# Side-chain replacements in a minibinder against a Bacteroidaceae zinc ribbon protein

The target is a zinc ribbon domain-containing protein from Bacteroidaceae.

Target sequence: MDIDNEKKYCQSCGMPLDIEGISEYGTNSDGTLNQEFCSCCLNSGKYLFDFSMEYLIYLWGLFPDSYNQIAGTNYKSEELRNVLSDRLPNLKRWKQKIRH

Starting binder sequence: QQEEEAFDKFLEEIAEVLREFLSEDEAKKYIEMARKIVRIARKNGGSPKKIMMWLIRFFAAIEESGNDDDAREIVEEFIRMLRRR

This is the structural model for those sequences.
Amino acid sequence: MDIDNEKKYCQSCGMPLDIEGISEYGTNSDGTLNQEFCSCCLNSGKYLFDFSMEYLIYLWGLFPDSYNQIAGTNYKSEELRNVLSDRLPNLKRWKQKIRH
Amino acid sequence: QQEEEAFDKFLEEIAEVLREFLSEDEAKKYIEMARKIVRIARKNGGSPKKIMMWLIRFFAAIEESGNDDDAREIVEEFIRMLRRR
């Protein structure tokens, strides 16, 4: 079982959670930490944005240099979109769309 | 110091994107608002990841609605989040 793979990325934005030295987890509605989401995506049990998954991938594709600087990667725009298109559908926030 | 370089690079990238999608006058307006986000982050110690996620939300508000009020609300929400004790 690969529980550790589920905690590798924020389950909303798909950015790495466990970047060395950067550990800002989201919060549940009761104020406790949620280690599956970053604080930029989940605050007090509520998502901070309501983009579609496809729109979020599109947005990151507009800002590949900024993504690379944060994540420590070297993707071009198309490569970043492809990586996120493979990653995001498997995240907890986005899996629910596939049920139907 | 490294964070300050990151913030300047984020501003340059978002400015390039805004200029591609908007008229010169509208791009100027929203670039100034993005500078406000970065200026407040520098003053209050925001992390690069946090800043860029807020800039993405800011851009999305502009692109999806074209509504100044939605973009302004993202800025105000960011200020509230950074001033929290």
């Amino acid at each position: 079982m690969d529980i550790d793979n589920e905690k590798k990325y924020c389950q909303s934005c798909g950015m790495p959670l466990d970047i060395e030295g950067i550990s800002e987890y989201g919060t549940n509605s009761d104020g406790t930490l949620n280690q599956e989401f970053c604080s930029c995506c989940l605050n007090s049990g509520k998502y901070l944005f309501d983009f579609s998954m496809e729109y979020l991938i599109y947005l990151w594709g507009l800002f590949p240099d900024s993504y690379n600087q944060i994540a420590g990667t070297n993707y071009k725009s198309e490569e970043l979109r492809n990586v996120l298109s493979d990653r995001l559908p498997n995240l907890k926030r986005w899996k629910q769309k596939i049920r139907h | 110091q490294q964070e300050e370089e990151a913030f300047d690079k984020f501003l340059e990238e978002i400015a390039e994107v805004l200029r591609e999608f908007l008229s010169e006058d509208e791009a100027k307006k929203y670039i100034e608002m993005a500078r406000k986000i970065v200026r407040i982050a520098r003053k209050n110690g925001g992390s690069p990841k946090k800043i860029m996620m807020w800039l993405i939300r800011f851009f999305a508000a502009i692109e999806e609605s074209g509504n100044d009020d939605d973009a302004r609300e993202i800025v105000e929400e960011f200020i509230r989040m950074l001033r929290r004790r």

All structures and binding changes described here are computational predictions, not experimental observations.

## Step 1: S47N

S47N, in a binder loop, leaves predicted binding unchanged. Ser47 only grazes target Glu24, whereas the longer Asn47 rests against target Ile22 and hydrogen-bonds to its backbone. The new bond may be worth little more than the bonds to water it displaces. The starting design remains the parent, the sequence on which the next replacement is made.

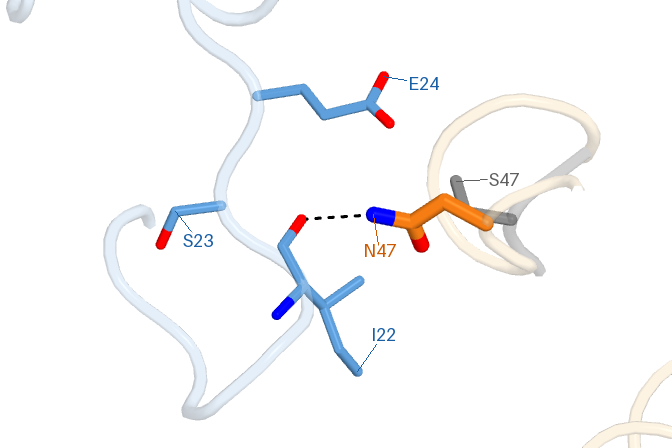
S47N near target Ile22, Ser23 and Glu24, with the old side chain gray, the new one orange and target residues blue. Each close-up shows one of several predicted models, with close polar atoms joined by dashes; the text follows the consensus of the predictions, so the two can differ.

## Step 2: F10I

With F10I in helix 1, predicted binding is improved. Phe10 lies against target Ser66, Gln69 and Ile70. Ile10 keeps Ser66 and Ile70 but gives up Gln69, and binder Lys49 loses contact with target Cys38. These losses do not explain the gain, although a compact aliphatic group may fit against this target helix more easily than an aromatic ring. The F10I design becomes the parent.

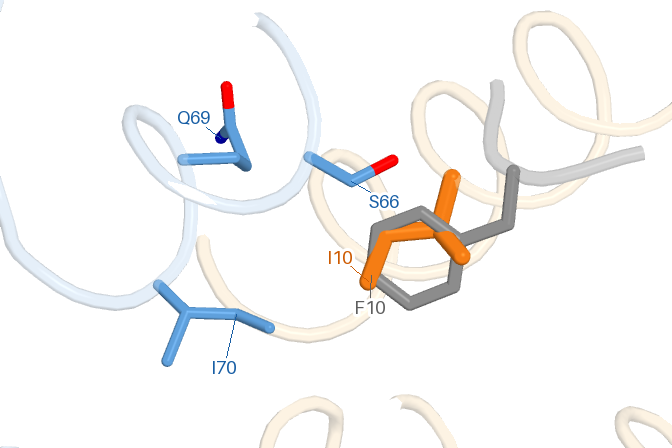
F10I beside target Ser66, Gln69 and Ile70.

## Step 3: V17Y

V17Y in helix 1 is expected to reduce affinity. Both side chains meet target Leu62 and Phe63, so the large phenol ring finds no new partner. Elsewhere, binder Lys49 regains target Cys38, while binder Ala60 loses target Tyr55. The extra bulk may shift how the binder sits, and Val17 is retained.

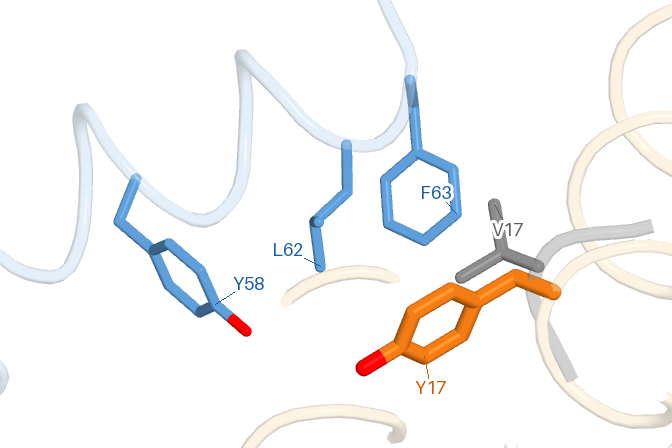
V17Y with target Tyr58, Leu62 and Phe63.

## Step 4: R84H

Predicted binding is unchanged by R84H, near the end of helix 4. Arg84 only brushes target Asn43, and His84 has no persistent target contact, which suggests that there is little to lose here. Binder Lys49 picks up a contact with target Glu24. The parent is kept.

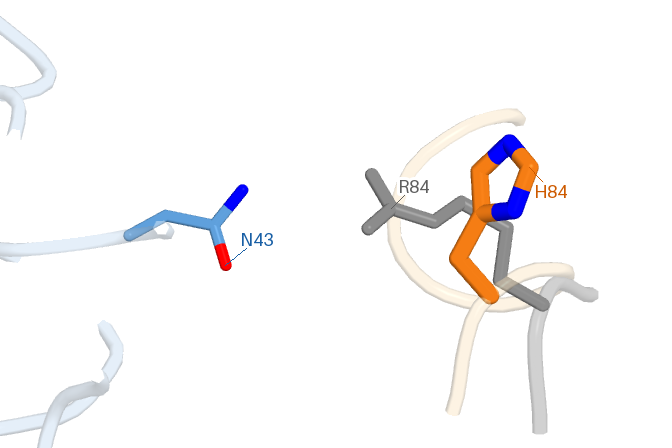
R84H near target Asn43.

## Step 5: A60L

A60L in helix 3 makes predicted binding much weaker. The Ala60 methyl group sits against target Phe51 and Tyr55, whereas Leu60 touches only Tyr55. Losses spread along the helix, as binder Ile56, Glu63 and Glu64 stop packing against target Phe63, Tyr58 and Tyr55, respectively. Binder Lys49 gains target Cys38, but leucine appears too large for its space and probably wedges the helix away. Ala60 stays.

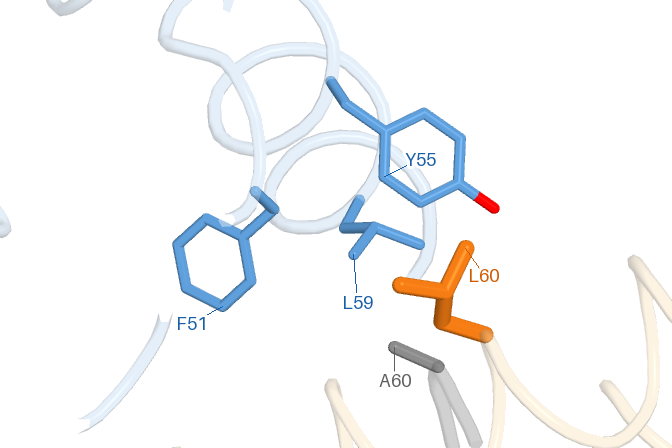
A60L among target Phe51, Tyr55 and Leu59.

## Step 6: K50A

K50A in helix 3 is expected neither to help nor to hurt. Lys50 leans on target Glu24, while Ala50 makes only a glancing contact with target Cys40. Despite its opposite charge to Glu24, the lysine seems to contribute little. The replacement is not carried forward.

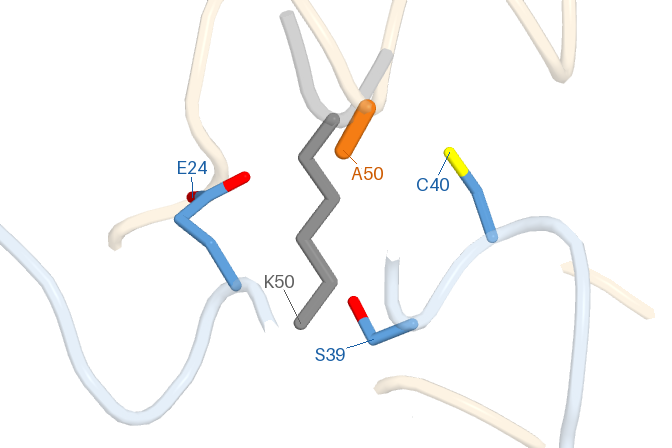
K50A with target Glu24, Ser39 and Cys40.

## Step 7: P48T

P48T, at the start of helix 3, has no clear effect on predicted binding. Proline and threonine both skim target Ile70. In helix 1, binder Ala6 gains a backbone hydrogen bond to target Gln69, while binder Ile10 loses target Ile70. The rigid proline ring appears dispensable, but the parent stands.

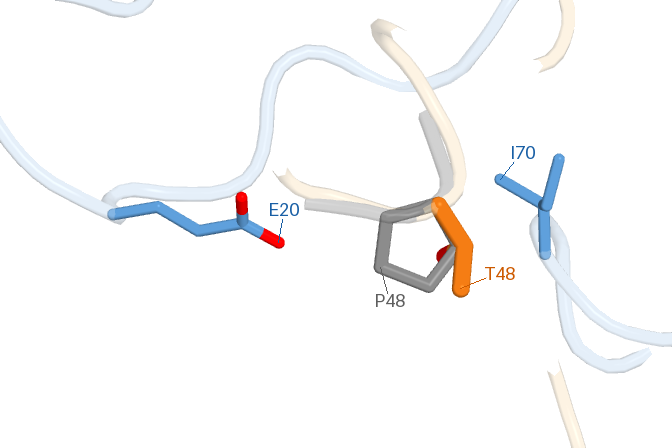
P48T near target Glu20 and Ile70.

## Step 8: M52L

After M52L in helix 3, predicted binding is about the same. The flexible Met52 reaches target Trp60, Phe63, Ser66 and Ile70, whereas the shorter, branched Leu52 keeps only Trp60 and Ser66. Binder Lys50 forms a salt bridge with target Glu24 and binder Lys49 meets target Cys38, which may offset the lost packing. Met52 is retained.

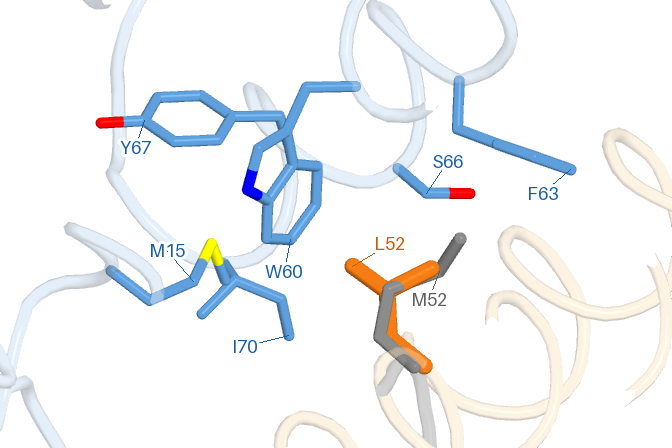
M52L among target Trp60, Phe63, Ser66 and Ile70.

## Step 9: K50E

The charge reversal K50E leaves predicted binding unchanged. Where Lys50 rests on target Glu24, Glu50 brings a like charge close to it and contacts target Cys40. Target Glu24 also loses its hydrogen bond with binder Ser47 but gains a salt bridge with binder Arg85. This exchange of partners may compensate for the repulsion. The parent is kept.

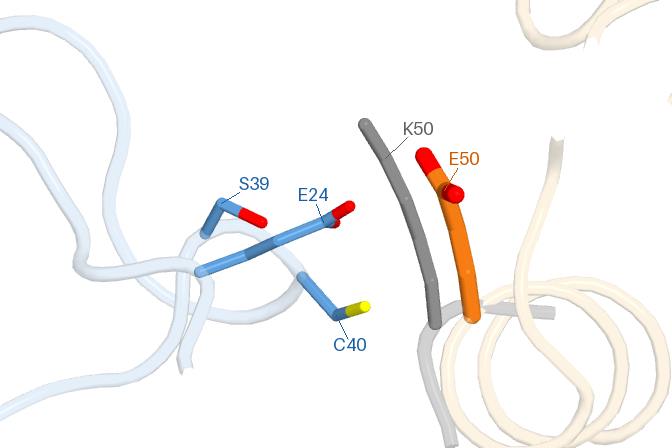
K50E beside target Glu24, Ser39 and Cys40.

## Step 10: K49R+I56M+F59Y

Together, K49R+I56M+F59Y in helix 3 are expected to leave affinity where it is. Arg49 preserves the lysine's hydrogen bond to the backbone of target Pro16 and its contact with Met15, while trading target Ile19 and Ile70 for Cys38 and Cys40. Met56 covers target Leu59, Trp60 and Phe63 as isoleucine does, and Tyr59 covers target Leu59, Leu62 and Phe63 as phenylalanine does. These conservative replacements may each be neutral, or their effects may cancel. None is adopted at this step.

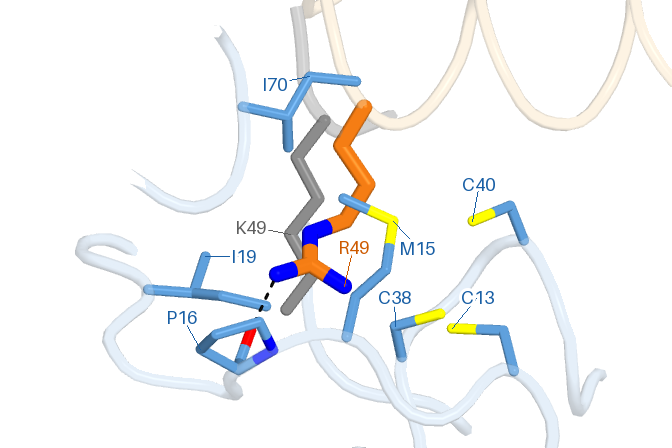
K49R with target Met15, Pro16, Ile19, Cys38, Cys40 and Ile70.

## Step 11: E63K

Predicted binding holds steady with E63K in helix 3. Glu63 hydrogen-bonds to target Tyr55 and Tyr58, whereas Lys63 only lies against Tyr58. Target Tyr55 instead bonds to binder Glu64 and loses contact with binder Ala60, while binder Met53 reaches target Leu56. The neighboring glutamate may be standing in for the missing one. Glu63 stays.

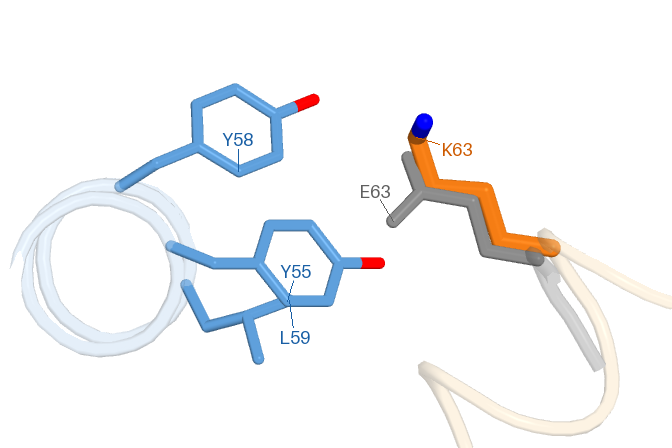
E63K beside target Tyr55, Tyr58 and Leu59.

## Step 12: S47K

The loop replacement S47K makes no appreciable difference to predicted binding. In the current parent, Ser47 hydrogen-bonds to target Glu24. Lys47 finds no lasting partner despite the acidic residues nearby, and binder Met53 gains target Leu56. As with asparagine, polar contacts from this position seem to matter little, and the parent stands.

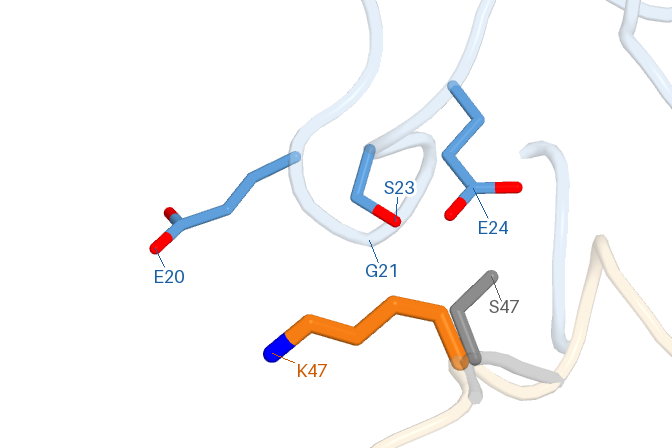
S47K near target Glu20, Gly21, Ser23 and Glu24.

## Step 13: E63Q

With E63Q, predicted binding is unchanged. The neutral amide keeps the hydrogen bonds to target Tyr55 and Tyr58, though it no longer packs against Tyr58, and binder Met53 again gains target Leu56. Taken with E63K, this suggests that the position does not require a negative charge. Glu63 is retained.

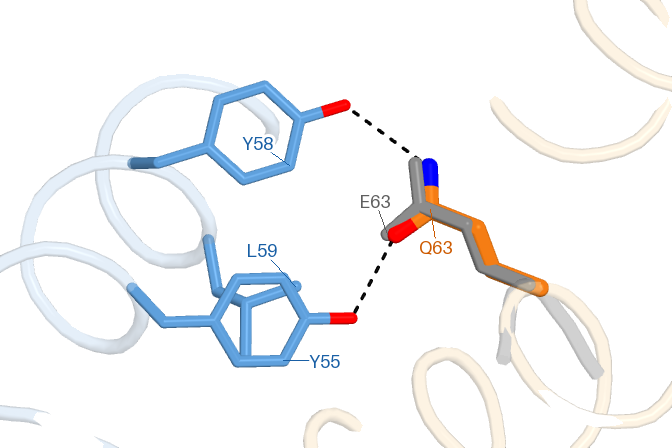
E63Q with target Tyr55, Tyr58 and Leu59.

## Step 14: I14V

I14V in helix 1 is not expected to alter affinity. Both branched hydrophobic side chains touch target Phe63, so the additional carbon of isoleucine appears unnecessary for reaching the ring. The parent keeps Ile14.

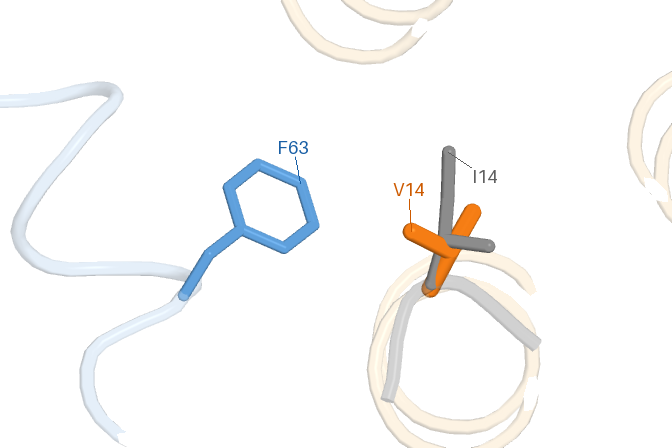
I14V beside target Phe63.

## Step 15: V17N+K49R+F59Y

V17N+K49R+F59Y is expected to enhance affinity. In helix 1, Asn17 keeps the valine's contacts with target Leu62 and Phe63 and adds a hydrogen bond to the Leu62 backbone. In helix 3, Arg49 retains target Met15, Ile70 and the bond to the Pro16 backbone, exchanging Ile19 for Cys38. Tyr59 has the same partners as phenylalanine, and binder Met53 gains target Leu56.

K49R and F59Y bring no gain alongside I56M in step 10, so the Asn17 amide is a plausible contributor. However, V17N is not tested alone, and I56M could mask a benefit from the other two. This design, with all three replacements, becomes the parent.

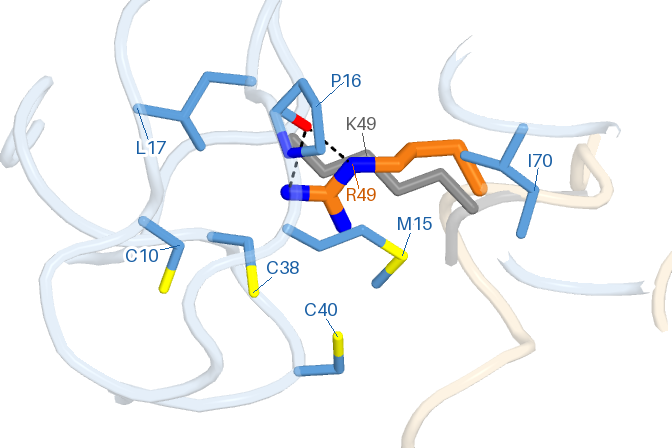
K49R among target Met15, Pro16, Cys38, Cys40 and Ile70.

## Step 16: M53F

Predicted binding is reduced by M53F in helix 3. Met53 nestles among target Cys13, Cys40, Phe49, Leu56 and Trp60. Phe53 keeps Cys40 and Phe49 and adds Cys41, but loses the rest. Binder Met52, Arg57 and Met81 also part from target Phe63, Phe49 and Asn43, respectively. A rigid ring probably follows this pocket less well than a flexible thioether chain, and Met53 stays.

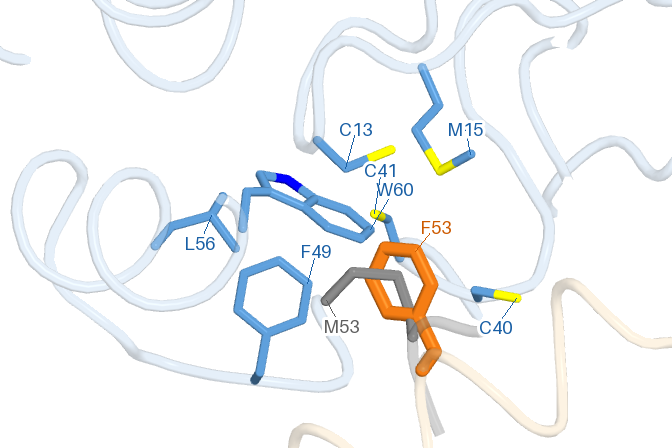
M53F among target Cys13, Cys40, Cys41, Phe49, Leu56 and Trp60.

## Step 17: M53F+I56M+A60S

M53F+I56M+A60S, all in helix 3, gives weaker predicted binding. Here Phe53 keeps most of the methionine's partners, exchanging target Leu56 for Cys41, and Met56 matches the contacts of isoleucine. Ser60 adds a hydrogen bond to target Tyr55 but loses target Leu59. Binder Arg49 trades target Met15 for Cys40, while binder Arg57 and Met81 lose packing with target Leu48 and Asn43, respectively. Step 16 suggests that M53F could account for the decline, leaving the effects of the other two unresolved. The parent is kept.

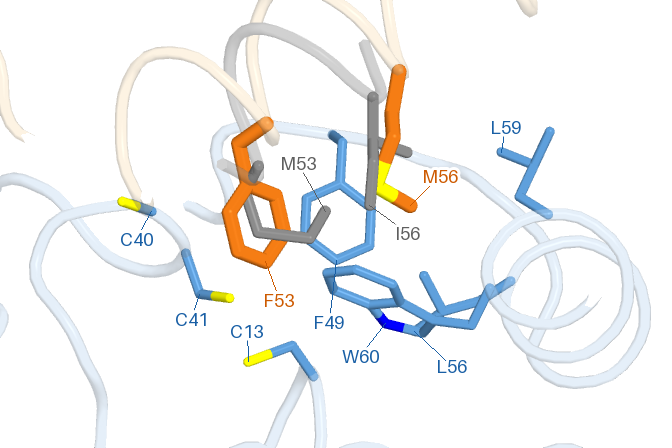
M53F and I56M with target Cys13, Cys40, Phe49, Leu56, Leu59 and Trp60.

## Step 18: I14F+M52L+E63D

The combination I14F+M52L+E63D is expected to hurt binding. Phe14 still meets target Phe63, but binder Leu52 and Asn17 both lose that ring, and Leu52 also loses target Ile70. The shorter Asp63 bonds to target Tyr55 without reaching Tyr58. Binder Met53 loses target Leu56, while binder Lys50 gains target Cys40. M52L alone is neutral in an earlier parent, so crowding by Phe14 or the sum of several small losses may be responsible. None of these replacements is carried forward.

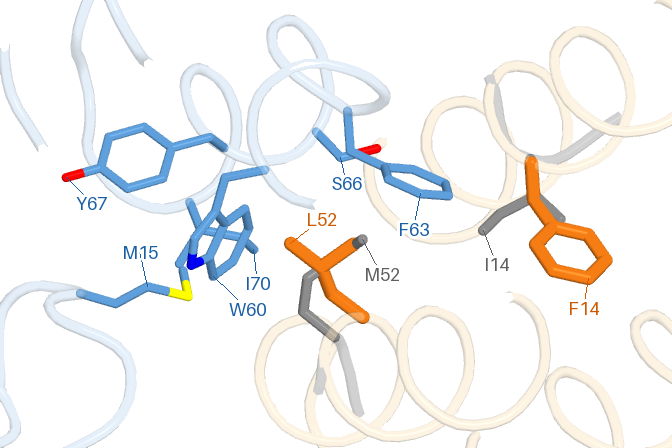
M52L and I14F near target Met15, Trp60, Phe63, Ser66 and Ile70.

## Step 19: E13K+N17W+E64D

Predicted binding is greatly reduced with E13K+N17W+E64D. In helix 1, Glu13 hydrogen-bonds to the backbone of target Asp65 and Ser66 and to the Ser66 side chain. Lys13 removes the like-charge pairing with Asp65, but it cannot accept hydrogen bonds and keeps only the contact with target Phe63. Trp17 still touches target Leu62 and Phe63 but lacks the asparagine's backbone bond, and Asp64 in helix 3 falls short of target Tyr55.

Binder Ile10 also loses target Ser66, and binder Arg49 loses target Met15 and Cys38. Removing the polar anchors of helix 1 is a likely cause, although the three effects cannot be separated. The parent stands.

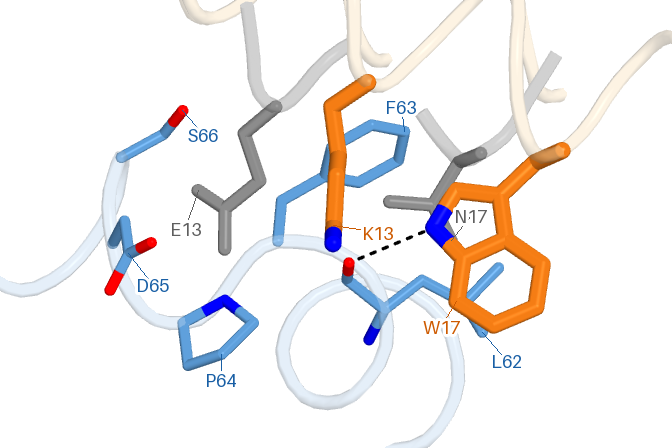
E13K and N17W beside target Leu62, Phe63, Pro64, Asp65 and Ser66.

## The resulting design and the target's preferences

The best design overall is F10I+V17N+K49R+F59Y, from step 15. Its predicted binding is stronger than that of the starting design, and its interface is modelled with confidence.

Final binder sequence: QQEEEAFDKILEEIAENLREFLSEDEAKKYIEMARKIVRIARKNGGSPRKIMMWLIRFYAAIEESGNDDDAREIVEEFIRMLRRR

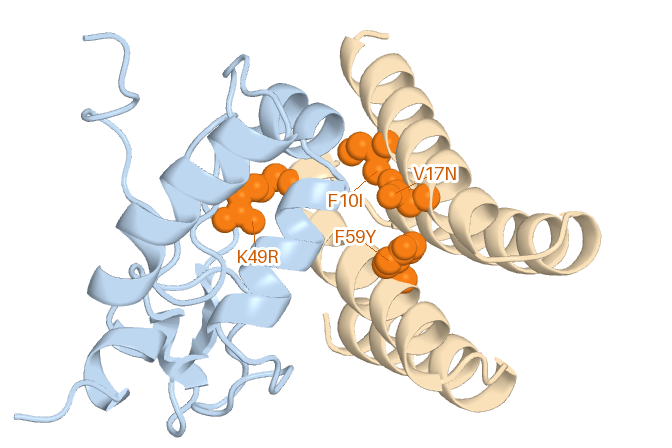
The final complex, with the target pale blue, the binder pale orange and side chains that differ from the start as orange spheres.

The predictions favor a closely fitting hydrophobic face on helix 3, where binder Met52, Met53, Ile56, Tyr59 and Ala60 cover the target surface around Phe49, Phe51, Leu59, Trp60 and Phe63. Flexible methionine is preferred to phenylalanine at position 53, and small alanine is strongly preferred to leucine at 60, while either phenylalanine or tyrosine fits at 59. Long basic side chains flank this face, with binder Arg49 and Arg57 bonding to the target backbone at Pro16 and Leu48, although position 57 is never varied.

On helix 1, the favored pattern is compact aliphatic residues at 10 and 14, with side chains that hydrogen-bond to the target backbone at 13 and 17. Glu13 and Asn17 fill those roles, though the support for both comes from combined replacements. Binder positions 47, 48, 50, 63 and 84 tolerate the single replacements tried, including charge reversals at 50 and 63. The predictions argue against added bulk at 60, aromatic rings at 17 and 53 and, less certainly, giving up the hydrogen bonds of Glu13 for a charge that complements target Asp65.